# Reading the interface between a minibinder and a sugar ABC transporter permease

Our target was a sugar ABC transporter permease from Cyanobacteriota, or possibly one domain of it.

Target sequence: MTTTTPIRMTIDLTDADLDLDPEAMEELTSHVVEEMIELVDNARLMRESDRPEHGKPGLAGFILGVLQAEVNLQNAKAVLDFLGERFYGKTLKLDFEANGKKYSLEYRDKQQLDEAIEAIEKLSKID

The starting minibinder had 70 residues: NARIQQLLSERFITKIKIKYLERRIKALAAEGSEEAEEEIKEATVRKEENQRELAEIERQYEEAKAEAAQ

Predicted complex (target, then binder):
């Protein structure tokens, strides 16, 4: 029996041309986390310690413009619909990770919704 | 409905800019320095600009909704 692991979704807005200074970006991502908590069981700002190269000491905190959520097949479409609507006209970078495997894509206006769902499905079925 | 989606996204982003400026003004007021007072003036001007932009976005959104309903 395999243990089901939630799929970690990373949402990277840093290249989405939002025209926000850093503090406004923090406000945006915090607001998005508040809305996503109603769609998923766990959403949060991405911490410096969660990056592959790790953050550095000092004022280490959150990575501006990047947030994380745990998704599954039950909530994936709702999350992807939410992102496509809130950031209509913008290209987001999405990463999905589970069981040591990762899938990355650029996401705009729900154009890659089926691709994202298929990736989540494949990651959920790691044999 | 692309126009409506675009306006909804613009409304969301503009509301975030206003919310940030409100928080910034509050933080500067609590600080109370002479530098903070000048920054409050600048942030207030920028906030008022975004409030006017938001009002125009909402007007256009209501127009787009009315057109789509016909």
């Amino acid at each position: 029996m395999t243990t089901t692991t939630p799929i970690r979704m990373t949402i990277d807005l840093t290249d989405a041309d939002l025209d926000l200074d850093p503090e406004a970006m923090e406000e945006l991502t915090s607001h998005v986390v508040e809305e996503m908590i109603e769609l998923v069981d766990n959403a949060r700002l991405m911490r410096e310690s969660d990056r592959p190269e790790h953050g550095k000491p000092g004022l280490a905190g959150f990575i501006l413009g990047v947030l994380q959520a745990e998704v599954n097949l039950q909530n994936a479409k709702a999350v992807l619909d939410f992102l496509g609507e809130r950031f209509y006209g913008k290209t987001l970078k999405l990463d999905f990770e589970a069981n040591g495997k990762k899938y990355s894509l650029e996401y705009r206006d729900k154009q890659q919704l089926d691709e994202a769902i298929e990736a989540i499905e494949k990651l959920s079925k790691i044999d | 409905n692309a126009r409506i989606q675009q306006l909804l996204s613009e409304r969301f982003i503009t509301k975030i800019k206003i919310k940030y400026l409100e928080r910034r003004i509050k933080a500067l007021a609590a600080e109370g320095s002479e530098e903070a007072e000048e920054e409050i003036k600048e942030a207030t001007v920028r906030k008022e600009e975004n409030q006017r932009e938001l009002a125009e976005i909402e007007r256009q959104y209501e127009e787009a909704k009315a057109e789509a309903a016909q």

The site on the target combined helical residues, among them Glu23, Ala24, Glu27, Leu28, His31 and Arg86, with loop residues such as Leu20 and Tyr88. The binder laid its first helix across this partly charged, partly hydrophobic surface.

All structures here were computed, and each outcome was inferred from how a prediction rated the interface, with nothing measured. Every step mutated the best design so far, which we will call the template.

## Step 1: Y20H

Y20H left predicted binding essentially unchanged, so the template stayed. Histidine lay against the target's Glu23, Ala24 and Glu27 as tyrosine had, suggesting that the tyrosine hydroxyl added little.

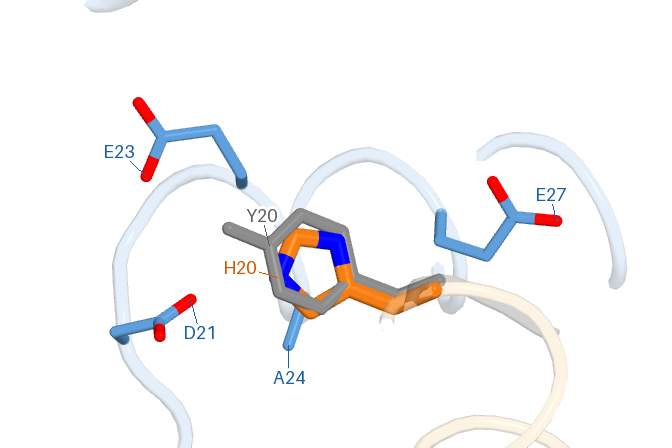
Y20H, with the old side chain in gray, the new one in orange, and target Asp21, Glu23, Ala24 and Glu27 in blue. Only one of the repeated predictions is pictured each time, with dashes for its possible hydrogen bonds; the discussion ignores those that don't recur across predictions.

## Step 2: S9I/R23H

With S9I/R23H, predicted binding was greatly reduced. The binder's Ser9 had hydrogen-bonded to the backbone of target Arg86, and its Arg23 had formed a salt bridge with target Glu27. The variant could not be placed reliably, and neither mutation could be blamed alone.

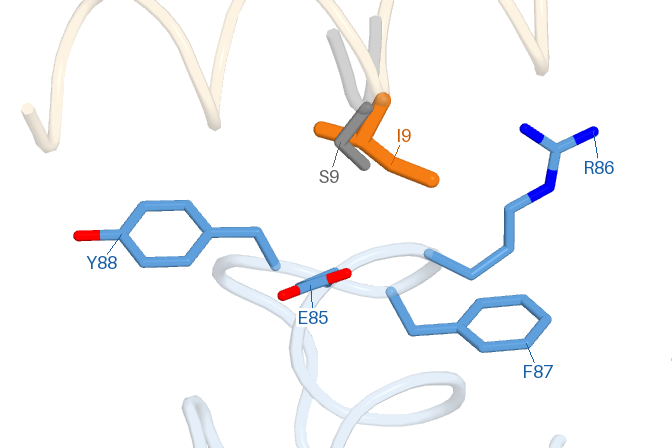
S9I beside target Glu85, Arg86, Phe87 and Tyr88.

## Step 3: F12V

F12V sharply reduced predicted binding. Phenylalanine had nestled among the target's Leu28, His31, Arg86 and Phe87. With valine, no dependable binding arrangement emerged, probably because it was too short to span that patch.

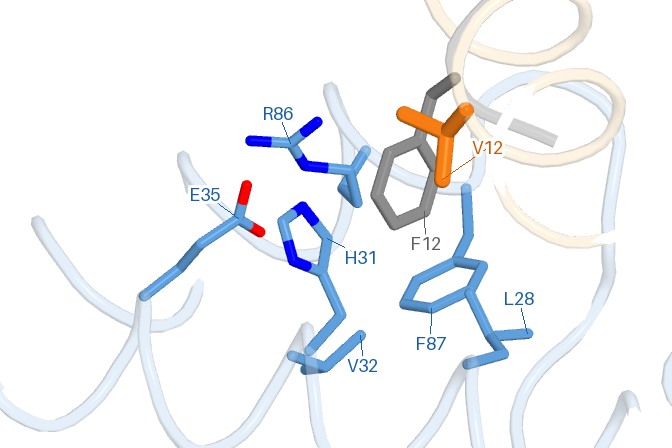
F12V among target Leu28, His31, Arg86 and Phe87.

## Step 4: S9E

After S9E, predicted binding was much reduced, and the binder's placement became uncertain. Serine had sat against target Tyr88 and the backbone of target Arg86. A carboxylate may have been costly to enclose there.

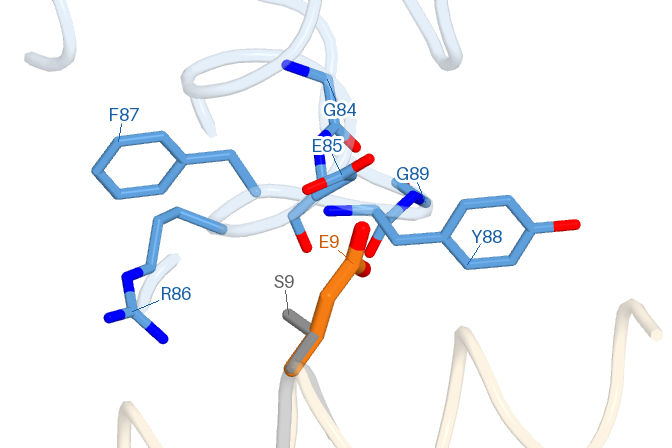
S9E laid onto the template's pose, near target Glu85, Arg86, Phe87 and Tyr88.

## Step 5: K17R

K17R made no appreciable difference to predicted binding and was not kept. Arginine preserved lysine's charge and its contact with target Leu20, although the binder's Tyr20 lost touch with target Glu27.

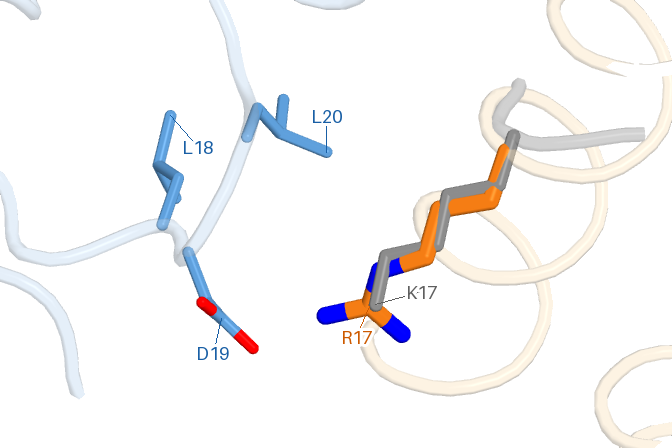
K17R next to target Leu18, Asp19 and Leu20.

## Step 6: F12A

F12A left predicted binding greatly reduced, with no trustworthy model of the complex. A methyl group presumably could not replace the ring's broad contact with target Leu28, His31 and their neighbours.

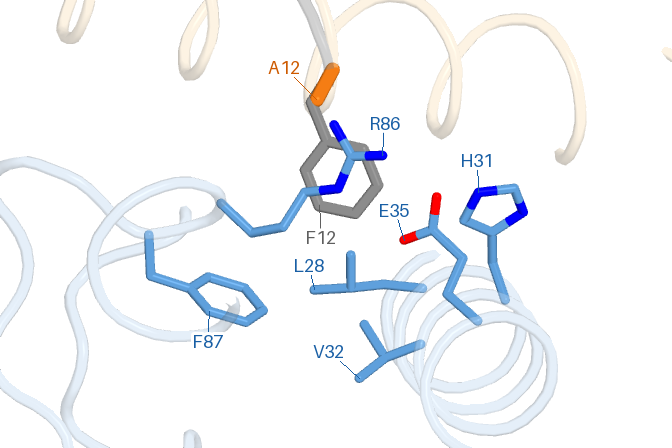
F12A laid onto the template's pose, with target Leu28, His31, Arg86 and Phe87.

## Step 7: Q6M/F12L

Together, Q6M/F12L reduced predicted binding. Methionine touched target Tyr88 as glutamine had, but of phenylalanine's partners, leucine retained only target Leu28. That thinner packing was a plausible cause, though the mutations were not separated.

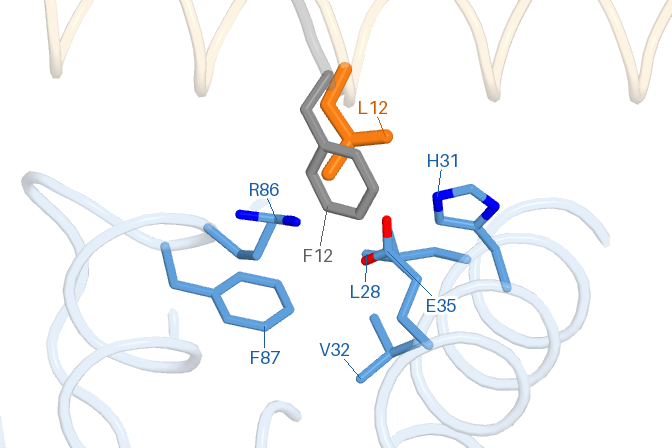
F12L facing target Leu28, His31, Arg86 and Phe87.

## Step 8: K19H

With K19H, predicted binding was about the same, and the template stood. Lysine had rested against target Glu27, and histidine hydrogen-bonded to it instead, apparently an even trade.

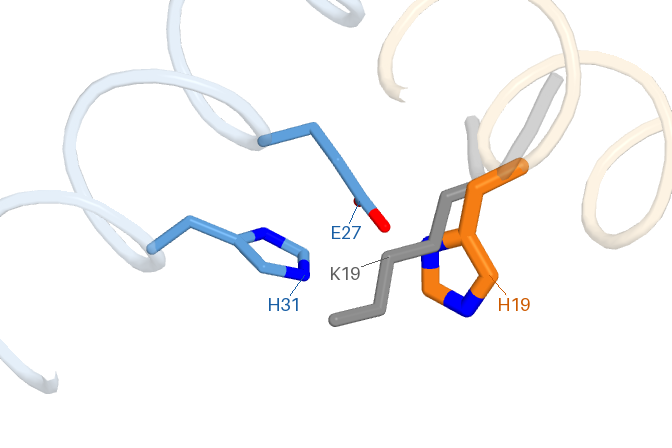
K19H with target Glu27 and His31.

## Step 9: F12I

F12I strongly reduced predicted binding and left the binder without a convincing position. Isoleucine is hydrophobic too, so the patch around target Leu28 and His31 seemed to need phenylalanine's reach or flat shape as well.

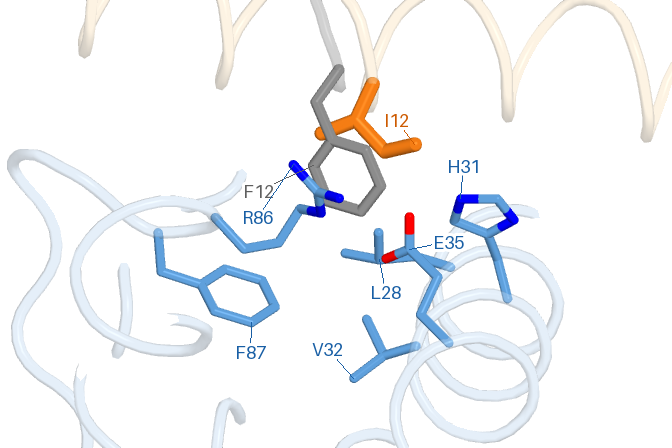
F12I near target Leu28, His31, Arg86 and Phe87.

## Step 10: Y20Q

Y20Q improved predicted binding and gave us a new template. Glutamine met the target's Glu23, Ala24 and Glu27 just as tyrosine had, while the binder's Phe12 lost contact with target Phe87. A flexible amide may suit this polar surface, but the contacts did not explain the gain.

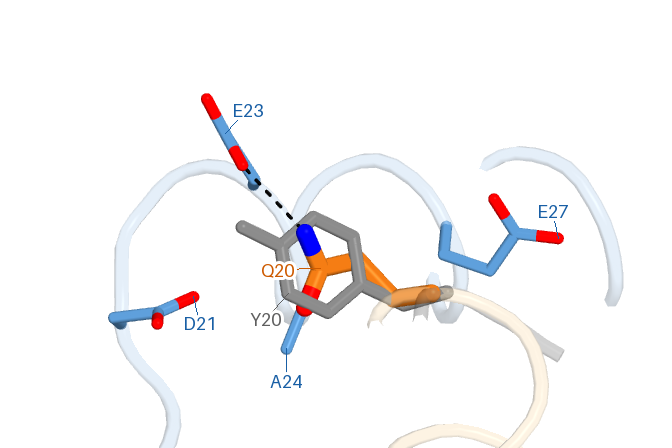
Y20Q alongside target Asp21, Glu23, Ala24 and Glu27.

## Step 11: I16N

After I16N, predicted binding was greatly reduced. Isoleucine had pressed against target Glu27, Leu28 and His31. Asparagine hydrogen-bonded to the backbone of target Ala24 but lost His31, and the binder's Ile13 parted from Leu28. The new bond apparently did not repay the lost hydrophobic packing.

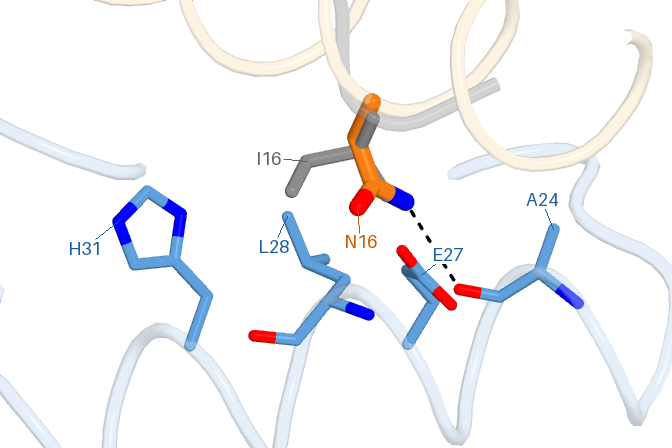
I16N with target Ala24, Glu27, Leu28 and His31.

## Step 12: R23E

R23E reduced predicted binding. Arginine's salt bridge to target Glu27 disappeared, and glutamate found no lasting partner, as one might expect of an acid facing an acidic surface.

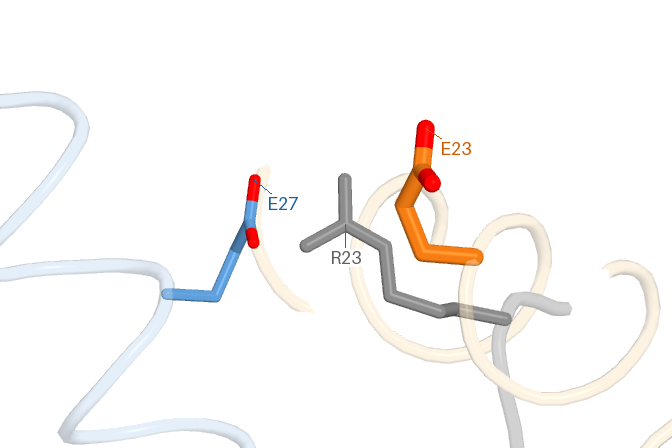
R23E and target Glu27.

## Step 13: I16R

With I16R, predicted binding was severely reduced, and no reliable docking remained. Although target Glu27 offered an opposite charge, arginine was probably too long and polar for the space isoleucine had filled beside target Leu28 and His31.

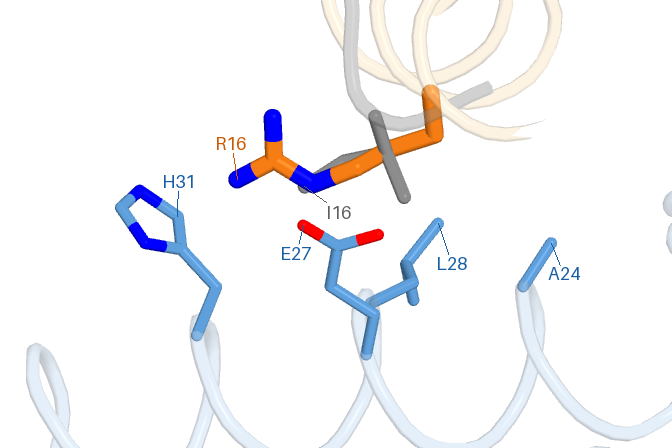
I16R near target Ala24, Glu27, Leu28 and His31.

## Step 14: I16L

I16L improved predicted binding and joined Y20Q in the template. Leucine kept target Glu27 and Leu28, gave up His31, and reached the target's Leu20 and Ala24. The binder shifted: its Ala2 met target Glu85, and its Gln5 left target Tyr88 to hydrogen-bond with Arg86, which the binder's Phe12 no longer touched. Moving the side chain's branch outward may have let the whole helix settle differently.

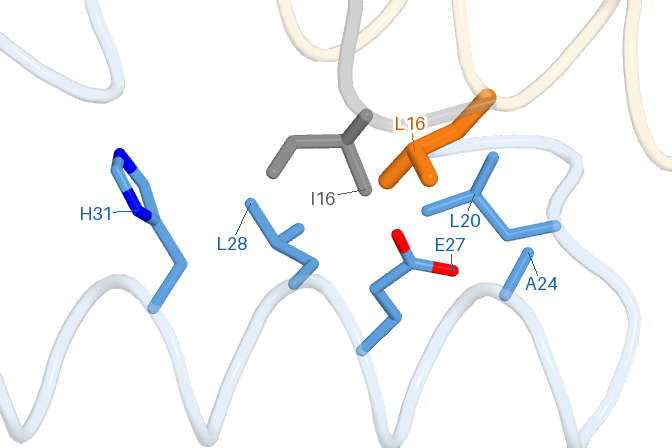
I16L among target Leu20, Ala24, Glu27, Leu28 and His31.

## Step 15: F12Y

F12Y greatly reduced predicted binding. Tyrosine retained target Leu28 and His31, touched target Arg86, and even hydrogen-bonded to target Glu35. However, the binder moved again, and its Ala2 and Gln5 exchanged target Glu85 and Arg86 for Tyr88. Accommodating the hydroxyl seemed to cost more along the helix than it earned locally.

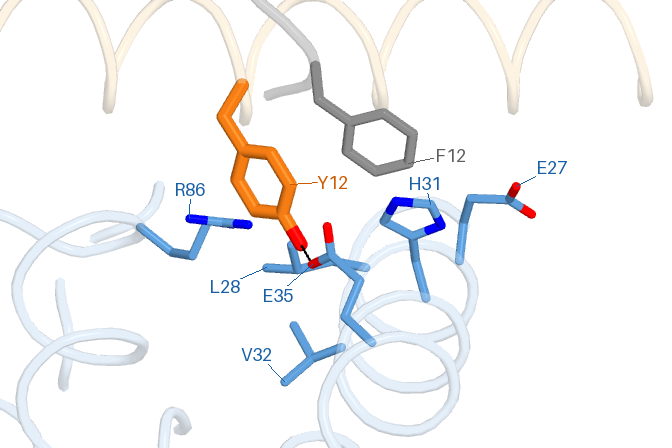
F12Y with target Leu28, His31, Glu35 and Arg86.

## Step 16: K17R/K19Y

For K17R/K19Y, predicted binding was much reduced. The binder's Lys17 had only grazed the loop; arginine hydrogen-bonded to the backbone of target Leu18 but approached the like-charged target Lys90. Tyrosine, meanwhile, gave up the salt bridge that binder Lys19 made with target Glu27 in this template and held nothing steadily. K17R alone had been neutral, which cast suspicion on K19Y, though that comparison used an earlier template.

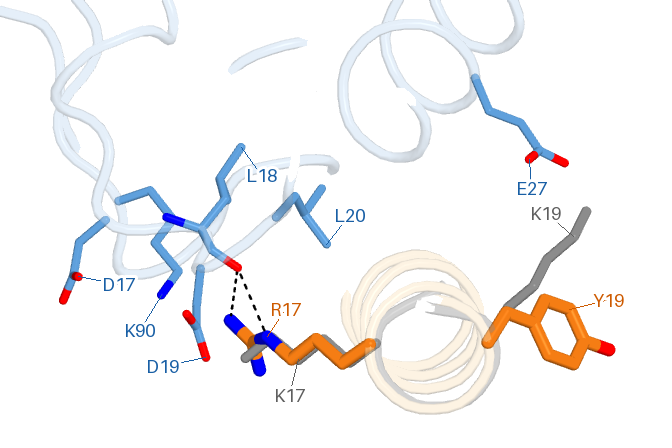
K17R/K19Y with target Leu18, Asp19, Leu20, Glu27 and Lys90.

## Step 17: A2S/S9M

With A2S/S9M, predicted binding was improved, and both mutations entered the template. The new serine touched target Glu85 as alanine had. Methionine surrendered the hydrogen bond to the backbone of target Arg86, yet stayed against that residue and extended to target Leu28. The added hydrophobic contact may have helped, but neither mutation was tried alone.

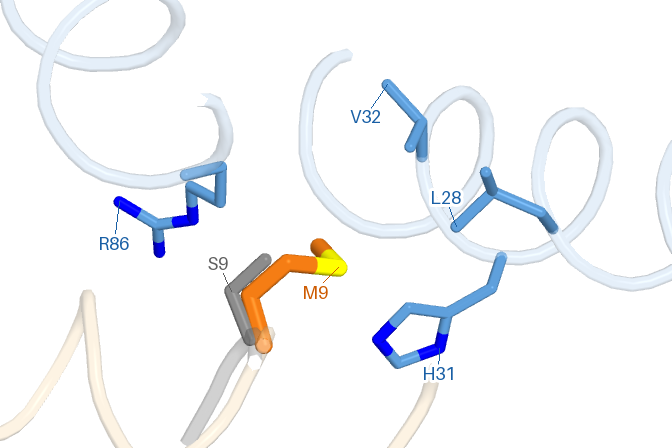
S9M beside target Leu28, His31, Val32 and Arg86.

## Step 18: F12V/K17S

F12V/K17S reduced predicted binding. Valine held target His31 but lost Leu28, while serine, like the lysine before it, merely brushed the loop. The binder's Leu16 also came away from target Leu20 and Ala24. The penalty was milder than for F12V in step 3, perhaps because this template had more support elsewhere.

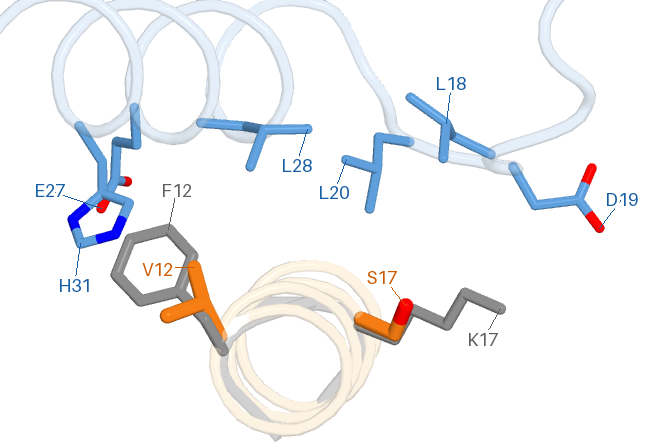
F12V/K17S with target Leu18, Leu20, Leu28 and His31.

## Step 19: Q6K/L16T

After Q6K/L16T, predicted binding was sharply reduced. Lysine kept target Tyr88 but lost Glu85, and of leucine's partners, threonine retained only target Ala24. This echoed the other polar replacements at binder position 16, although Q6K may have contributed.

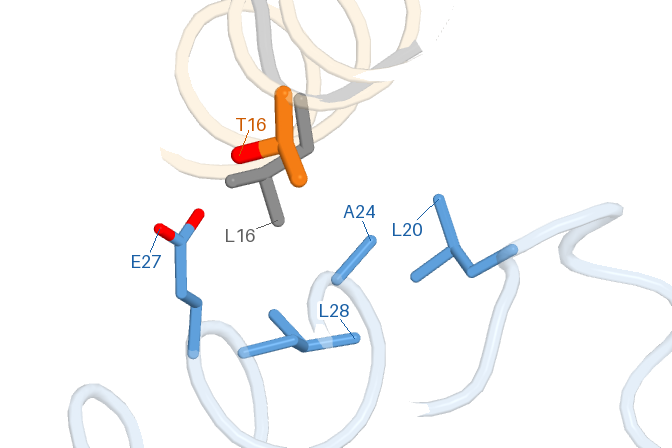
L16T near target Leu20, Ala24, Glu27 and Leu28.

## What this target wanted from a binder

The best design came from step 17 and carried A2S/S9M/I16L/Y20Q, with predicted binding greatly improved over the start.

Its sequence: NSRIQQLLMERFITKLKIKQLERRIKALAAEGSEEAEEEIKEATVRKEENQRELAEIERQYEEAKAEAAQ

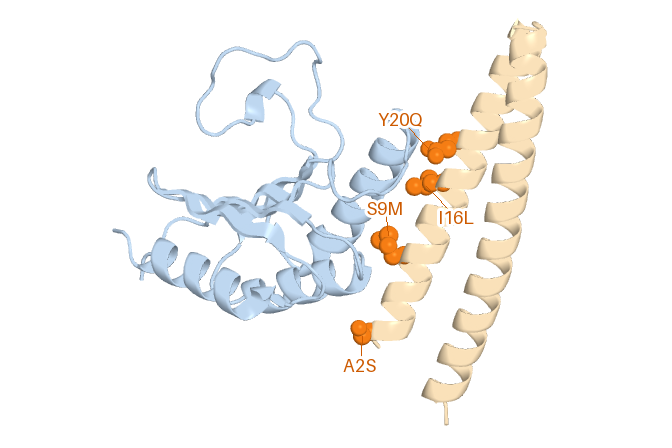
The final complex, with the target in pale blue, the binder in pale orange, and the side chains of A2S/S9M/I16L/Y20Q as orange spheres.

The predictions favored a hydrophobic helix face, with the binder's Met9, Phe12, Ile13 and Leu16 gathered around target Leu28. Position 12 did best with phenylalanine, and position 16 with leucine, ahead of isoleucine. Position 9 accepted a long, flexible methionine, at least alongside A2S.

Around that core, they favored polar partners. At one end, the binder's Gln5 hydrogen-bonded to target Arg86, while its Ser2 and Gln6 met target Glu85. At the other, its Gln20 bonded to the backbone of target Asp19 and Asp21 in the final model. Positive side chains faced the acids, with binder Lys19 bridging to target Glu27, and binder Arg23 to target Asp21 and Glu23.

On the binder, the predictions argued against shrinking or hydroxylating the ring at position 12, placing polar or charged side chains at 16, and introducing acids at 9 or 23. They also gave little reward for a new hydrogen bond when the surrounding contacts were disturbed.